How does a small protein grip a surface where a few nonpolar patches lie among many charges? Covering nonpolar groups is generally favorable, but a charge stripped of its water needs a partner in return. That is the problem posed by our target, an HTH hxlR-type domain-containing protein from Actinomycetota, whose site spans helices, strands and a loop.

The target sequence: MAQPDDPGCSTVKAVEVVGERWTLFVLREALVGASRFSEFRARLGIASDVLAARLSKLVDSGLMARQSYREPGQRPRDCYRLTESGRQLGVVLCALQEWGDEHLPGAPSRVGFRTADGRPVTVRFVDEEGVVIPMDQVRAERS

The starting design, a 70-residue minibinder: MTAKELAKRLSPEQRDEVVAAFREDDDDNEDLVIALEVYKELRKIDPSLSSDNAEGLATLREMAEEIKAE

The two are predicted to dock like this:
């Protein structure tokens, strides 16, 4: 195609869902345990209408699920939790943060990715046998 | 459809949900997400309504004003 991108390709579809920075920041906060509307608002300093639009889109796209919860003596409330598909974006966020930390000026990222026992993790290319491949040995090719 | 016409298509429960989403004294306004679900149902009735959630919220705010003015 001579066009910039095919609207139906997977990369274009992914960018349409997560290509706004507030959307990525909502996903980041969800990865570290935010689930209530008020938590997202407080952690992000985001306007309520912007947050509502982003949460609604994430639910519609299948990256988050809206779930009801109730504490004794209180009316039901909703929380917003990552689906399995949404959790898998953690590797994308980690790679974005690693690149930004290395190549752009500013403070380090405020979210770290770790194993369950607290060891830091990084994102690497691996081949089909699980061997880590350095970037200078990786080529991008047009399909 | 206008905001007034759309407001007339809502059930009483949906009208309450839309009005609740735009109360000024509620800092934690998760009701905006609920109102967007109402808007999604309205888009089934009037497919010319925008699929953009920011424009949807603007339409919902106008509907809430029409309902309050009744």
């Amino acid at each position: 195609m001579a066009q910039p991108d095919d609207p139906g390709c997977s990369t274009v579809k992914a960018v349409e869902v997560v290509g706004e920075r507030w959307t990525l920041f909502v996903l980041r906060e969800a990865l570290v345990g935010a689930s209530r509307f008020s938590e997202f608002r407080a952690r992000l300093g985001i306007a309520s209408d912007v947050l509502a639009a982003r949460l609604s889109k994430l639910v519609d796209s299948g990256l988050m699920a809206r779930q009801s919860y109730r504490e004794p003596g209180q009316r039901p409330r909703d929380c917003y939790r990552l689906t399995e598909s949404g959790r898998q974006l953690g590797v994308v966020l980690c790679a974005l943060q690693e690149w930004g930390d290395e190549h752009l000026p500013g403070a380090p990222s405020r979210v770290g990715f770790r194993t369950a026992d607290g060891r830091p993790v990084t994102v690497r290319f691996v081949d089909e046998e699980g061997v880590v491949i350095p970037m200078d040995q990786v080529r991008a090719e047009r399909s | 459809m206008t905001a007034k016409e759309l407001a007339k298509r809502l059930s009483p429960e949906q009208r309450d949900e839309v009005v609740a989403a735009f109360r000024e004294d509620d800092d934690d306004n998760e009701d905006l997400v609920i109102a967007l679900e109402v808007y999604k149902e309205l888009r089934k009735i009037d497919p010319s309504l925008s699929s953009d959630n920011a424009e949807g919220l603007a339409t919902l705010r106008e509907m809430a004003e029409e309902i309050k003015a009744e």

All structures and outcomes here are computed, and none has been confirmed by experiment. Each variant is made from the best design so far, the incumbent, and compared with it.

The binder's Glu30, in its third helix, lies against the target's Phe37. If we mutate glutamate 30 to histidine, is the predicted complex more or less stable?

Result: Less stable. The variant has no reliably predicted pose, so we can only infer that a ring suits this spot less well than a flexible, acidic side chain.

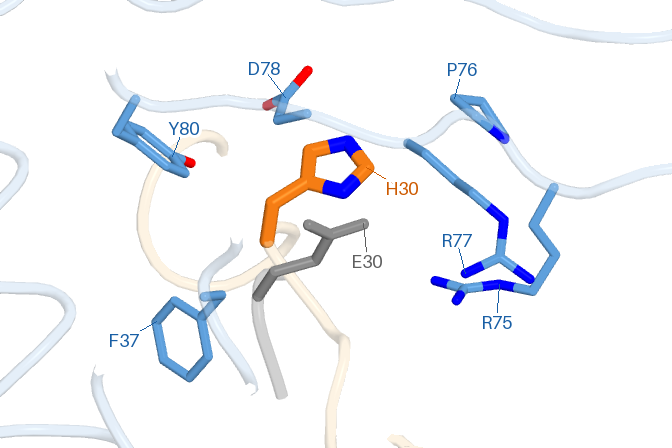
Glutamate 30 to histidine, with the old side chain in gray, the new one in orange, and target residues in blue, including Phe37, Arg77 and Tyr80. Only one of the repeated predictions is pictured each time, with dashes for its possible hydrogen bonds; a bond that most other predictions lack is treated as absent in the text.

Take the same residue, still against the target's Phe37. Does glutamate 30 to proline make a better or a worse binder?

Result: A worse binder is predicted, again with uncertain placement. Both replacements remove the carboxylate, which suggests that it is useful near the target's arginine-bearing loop.

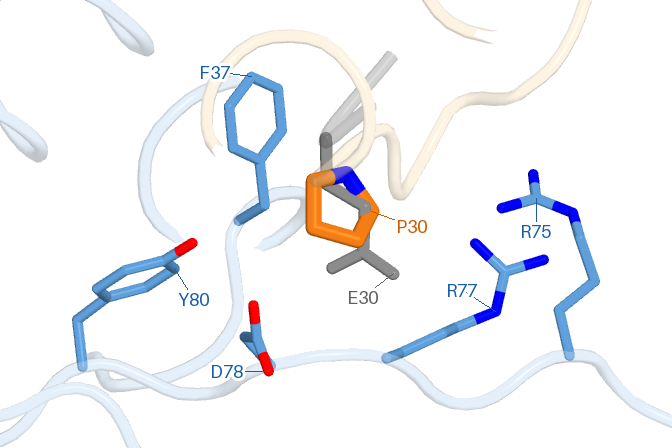
Glutamate 30 to proline, with the target's Phe37, Arg75, Arg77, Asp78 and Tyr80.

The binder's Val33, also in helix 3, nestles among the target's Phe37, Ala52 and Tyr80. How should valine 33 to serine rank against the incumbent?

Result: Far below it in predicted binding, with no trustworthy pose. A small hydroxyl side chain is probably a poor substitute for valine's branched hydrocarbon in this largely nonpolar patch.

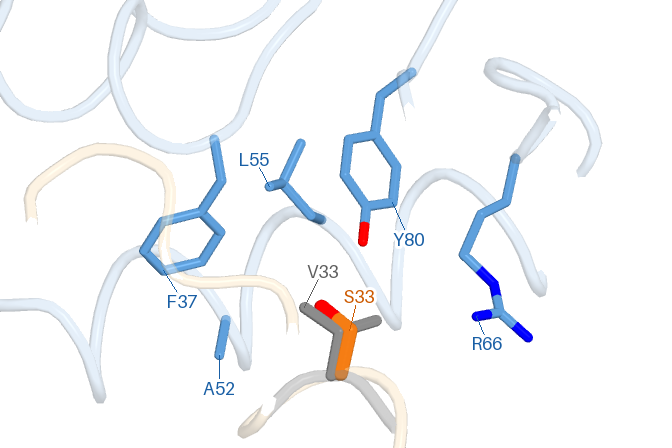
Valine 33 to serine, laid onto the earlier design's pose, with target residues including Phe37, Ala52 and Tyr80.

The binder's Asp27, near the start of helix 3, makes a backbone hydrogen bond to the target's Arg41. Suppose we mutate aspartate 27 to tryptophan: what happens to binding?

Result: Predicted binding falls sharply, and the binder's position becomes unclear. A backbone bond need not depend on the side chain, so the cause may be the added bulk or the lost charge.

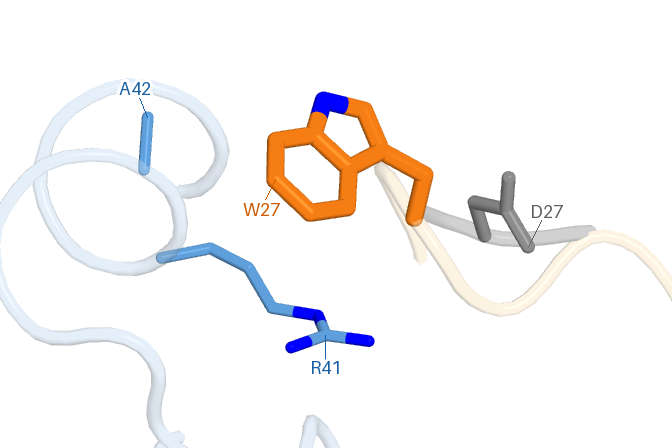
Aspartate 27 to tryptophan, near the target's Arg41 and Ala42.

Further along helix 3, the binder's Leu36 rests on the target's Ala52 and Ser56. What is the expected effect of leucine 36 to methionine?

Result: It is expected to diminish binding greatly. No dependable arrangement emerges. Both residues are hydrophobic, so leucine's branched shape may be what matters here.

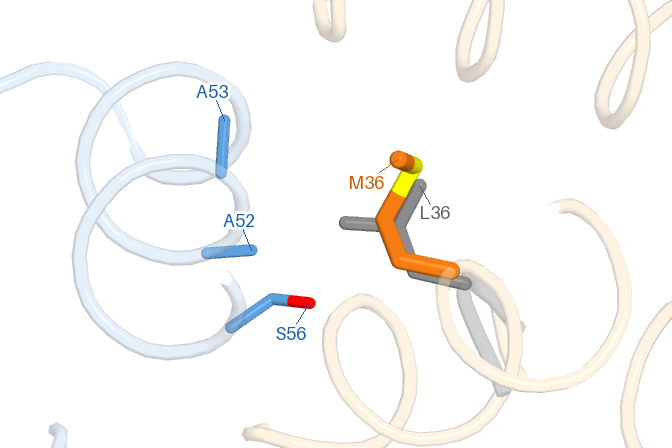
Leucine 36 to methionine, beside the target's Ala52, Ala53 and Ser56.

The binder's Asp28, early in helix 3, touches the target's Ser38. Would aspartate 28 to proline leave the modelled complex more or less stable?

Result: Much less stable, and too uncertain in pose for us to read contacts. Losing an acid near target arginines may hurt, and proline may also distort the local backbone.

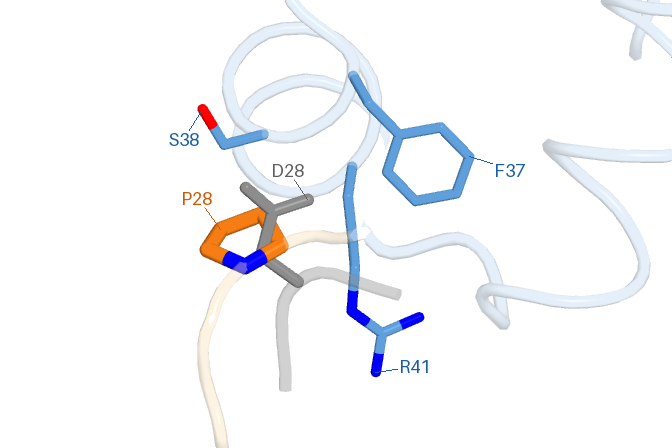
Aspartate 28 to proline, with the target's Phe37, Ser38 and Arg41.

In helix 3, the binder's Asn29 grazes the target's Phe37 and Ser48, while its Leu32 sits on the target's Ser48, Asp49 and Ala52. Do asparagine 29 to serine and leucine 32 to methionine together make a better or a worse binder?

Result: A better binder is predicted, and both mutations enter the incumbent. Ser29 only brushes Phe37, Met32 lies against Asp49, and the binder's Glu30 comes near the like-charged target Asp78. These contacts do not explain the gain, and neither mutation can be credited alone.

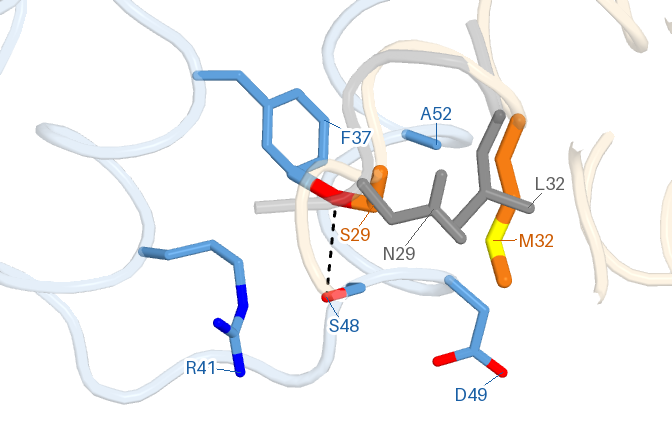
Asparagine 29 to serine and leucine 32 to methionine, with target residues including Phe37, Ser48 and Asp49.

Over in helix 4, the binder's Ala54 just reaches the target's Ala53. Where should alanine 54 to methionine rank against the incumbent?

Result: Above it in predicted binding, so the mutation is kept. Met54 spreads across the target's Asp49, Val50 and Ala53, probably covering surface that alanine is too short to reach.

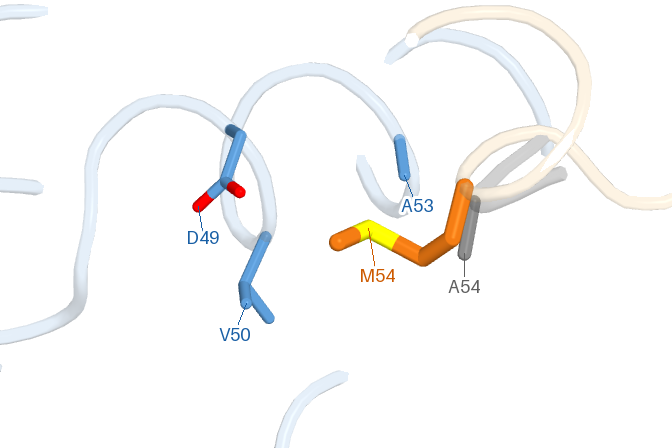
Alanine 54 to methionine, with the target's Asp49, Val50 and Ala53.

Return to the binder's Val33, among the target's Phe37, Ala52 and Tyr80. What happens to binding with valine 33 to proline?

Result: Predicted binding decreases. Pro33 keeps all three neighbors, but other contacts shift. The binder's Ser29, Glu30 and Met32 gain contacts with the target's Ser48, Arg77 and Ala52, respectively. Meanwhile its Asp27 loses a backbone hydrogen bond to Ser48, and its Asp28 leaves the target's Ser38 and Arg41. Proline plausibly preserves the nonpolar packing while straining the helix.

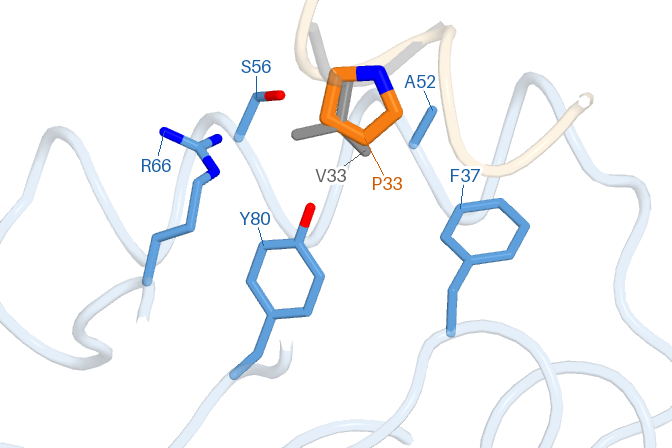
Valine 33 to proline, with target residues including Phe37, Ala52 and Tyr80.

The binder's Lys40, in helix 3, lies against the target's Asp60 and forms a salt bridge with it. What effect should we expect from lysine 40 to isoleucine?

Result: Binding is expected to weaken greatly, and no convincing pose is found. Isoleucine cannot form the bridge, and may leave the binder's Glu37 facing Asp60 without a compensating positive charge.

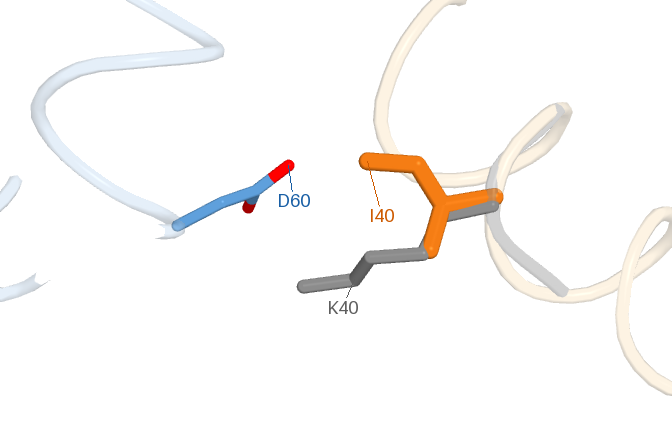
Lysine 40 to isoleucine, laid onto the earlier design's pose, with the target's Asp60.

In the incumbent, Asp28 touches the target's Ser38 and forms a salt bridge with its Arg41. With aspartate 28 to serine, is the predicted complex more or less stable?

Result: Less stable. Ser28 makes no lasting contact. The binder's Ser29 picks up the target's Phe37 and Arg41, and Met32 picks up target Ala52, but hydrogen bonds from binder Asp27 to target Ser48 and from binder Glu30 to target Tyr80 disappear. As with proline here, the missing carboxylate is a likely cause.

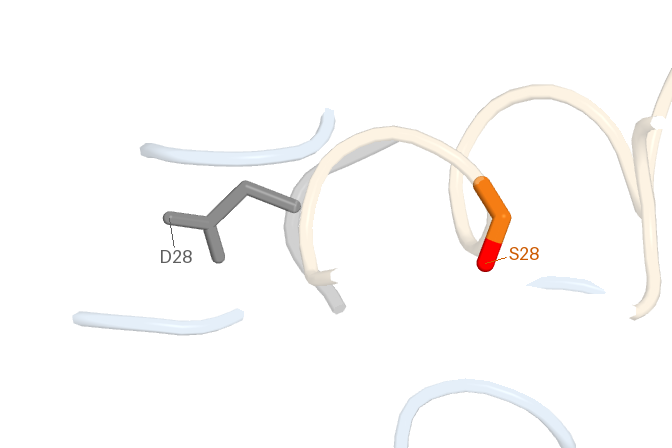
Aspartate 28 to serine, with the old binder laid onto the new pose and no target residue near enough to draw.

The binder's Lys44, late in helix 3, has no consistent contact with the target. Does lysine 44 to alanine give a better or a worse binder?

Result: Neither, as predicted binding is comparable, and the incumbent stays. Ala44 also finds no regular partner, so this position probably contributes little to the interface.

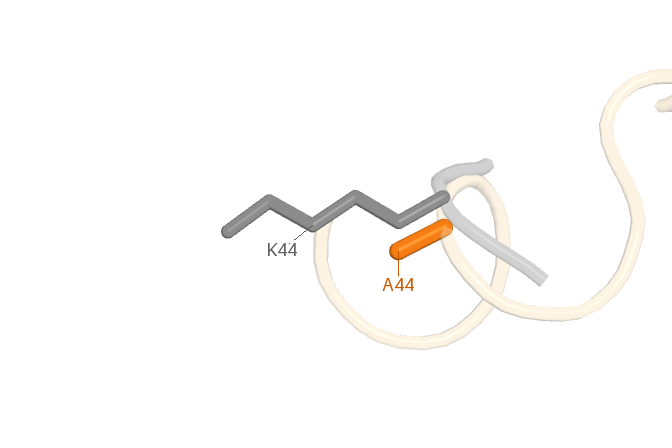
Lysine 44 to alanine, with no target residue near enough to draw.

The binder's Val33 contacts the target's Phe37, Ala52 and Tyr80, and its neighbor Ile34 skims the target's Arg66. How should valine 33 to alanine, combined with isoleucine 34 to valine, rank against the incumbent?

Result: Far below it in predicted binding, with the pose unresolved. Alanine may underfill the patch, although the two mutations' effects cannot be separated.

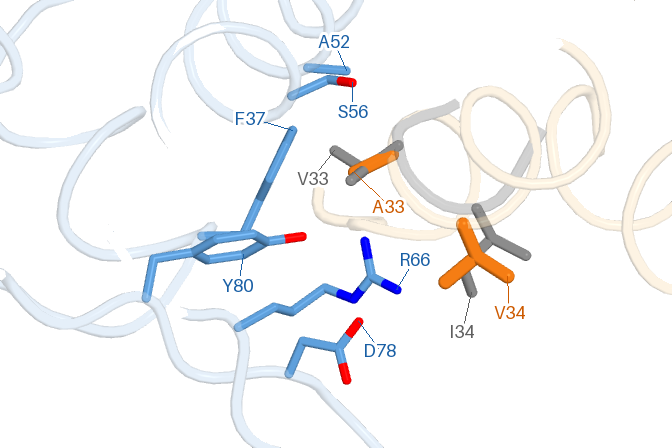
Valine 33 to alanine and isoleucine 34 to valine, with target residues including Phe37, Ala52, Arg66 and Tyr80.

Now put a charge against those same three target neighbors of Val33. What does valine 33 to glutamate do to binding?

Result: Predicted binding drops steeply, and the binder cannot be placed with confidence. Burying a carboxylate among aromatic rings and a methyl group probably costs too much in lost hydration.

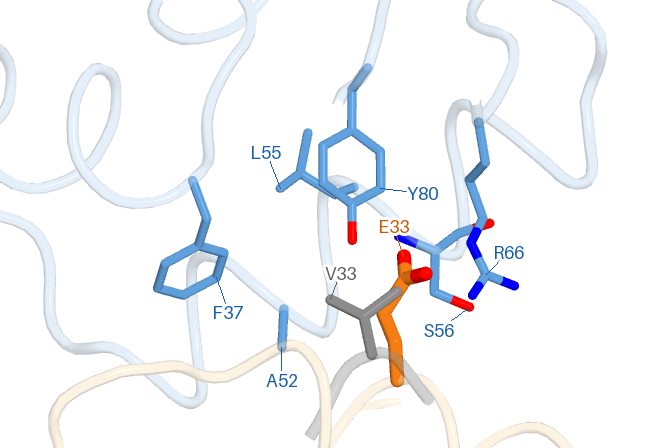
Valine 33 to glutamate, with target residues including Phe37, Ala52, Leu55 and Tyr80.

The binder's Ile34 lightly touches the target's Arg66, while its Met54 covers the target's Asp49, Val50 and Ala53. What is the expected effect of isoleucine 34 to asparagine together with methionine 54 to valine?

Result: They are expected to diminish binding. Asn34 hydrogen bonds to Arg66, but Val54 only grazes the target's Ala53 and Arg54. The binder's Met32 and Val33 gain packing on target Ala52 and Arg66, respectively, while its Glu30 loses the hydrogen bond to target Tyr80. Losing methionine's reach is a plausible cause, though this variant does not isolate it.

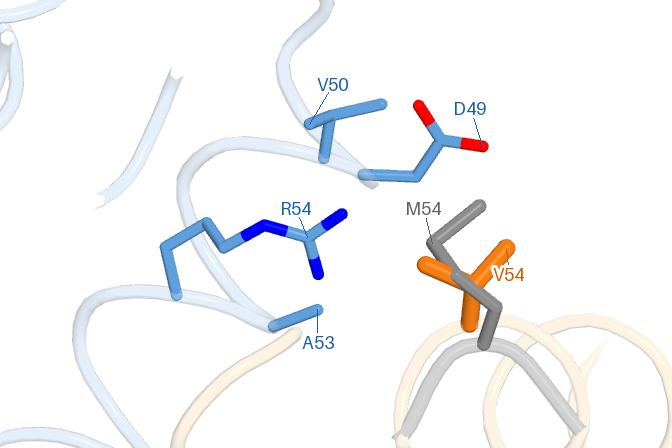
Methionine 54 to valine, with the target's Asp49, Val50, Ala53 and Arg54.

The binder's Asp31, in helix 3, has no settled partner on the target. If we mutate aspartate 31 to tyrosine, is the modelled complex more or less stable?

Result: More stable, and this variant becomes the incumbent. Tyr31 lies against Arg75 and Pro76 in the target's loop. The binder's Asp28 trades target Ser38 and Arg41 for a salt bridge with Arg75, its Asp26 and Ser29 gain hydrogen bonds to Arg41, and its Asp27 loses the backbone bond to target Ser48. The ring probably helps by offering a broad face to proline and arginine.

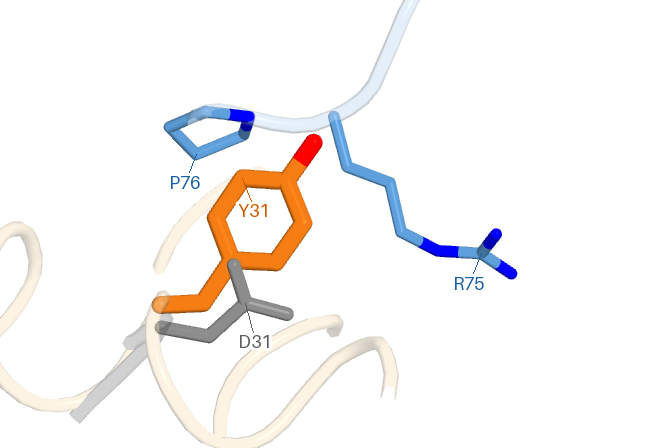
Aspartate 31 to tyrosine, with the target's Arg75 and Pro76.

The binder's Asp27 now rests against the target's Arg75. In this setting, does aspartate 27 to tryptophan make a better or a worse binder?

Result: A much worse binder is predicted. Trp27 holds no persistent contact. The binder's Glu30 gains packing on target Arg77 but loses its hydrogen bond to target Tyr80, and the binder's Asp26 and Ser29 lose theirs to target Arg41. In both settings, a small acid seems to suit these arginines better than a bulky ring.

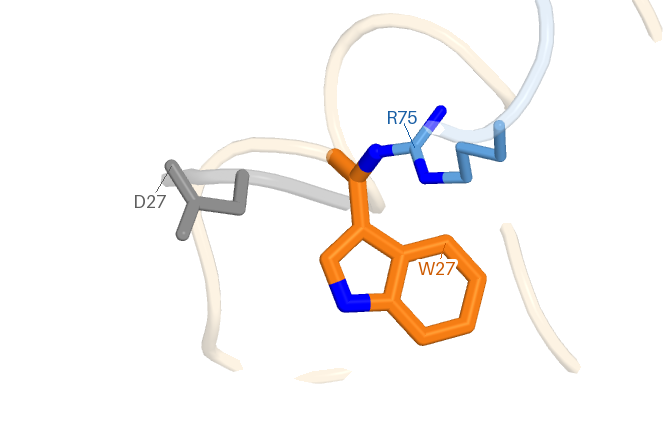
Aspartate 27 to tryptophan, with the target's Arg75.

The best design overall: MTAKELAKRLSPEQRDEVVAAFREDDDDSEYMVIALEVYKELRKIDPSLSSDNMEGLATLREMAEEIKAE

It carries asparagine 29 to serine, aspartate 31 to tyrosine, leucine 32 to methionine and alanine 54 to methionine. It ranks far above the start in predicted binding, and its interface is modelled with confidence.

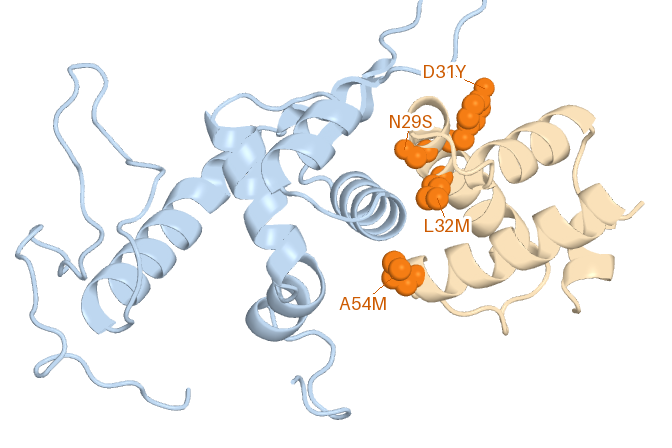
The whole final complex, with the target in pale blue, the binder in pale orange, and side chains that differ from the start as orange spheres.

So what does this target want from a binder? The predictions favor a nonpolar center on helix 3, with valine at 33 against the target's Phe37, Ala52 and Tyr80, and leucine at 36 against its Ser56. They favor extending that packing with tyrosine at 31, on the target's Arg75 and Pro76, and with a long methionine at 54, across its Asp49, Val50 and Ala53. Serine at 29 and methionine at 32 are supported only as a pair.

Around this center, the predictions favor matching the target's charges and polar groups: acids at binder positions 27, 28 and 30 near its arginines and Tyr80, and lysine at 40 opposite its Asp60. They disfavor polar or charged residues at 33, proline at 28, 30 or 33, tryptophan at 27, and even the seemingly mild exchange of leucine for methionine at 36.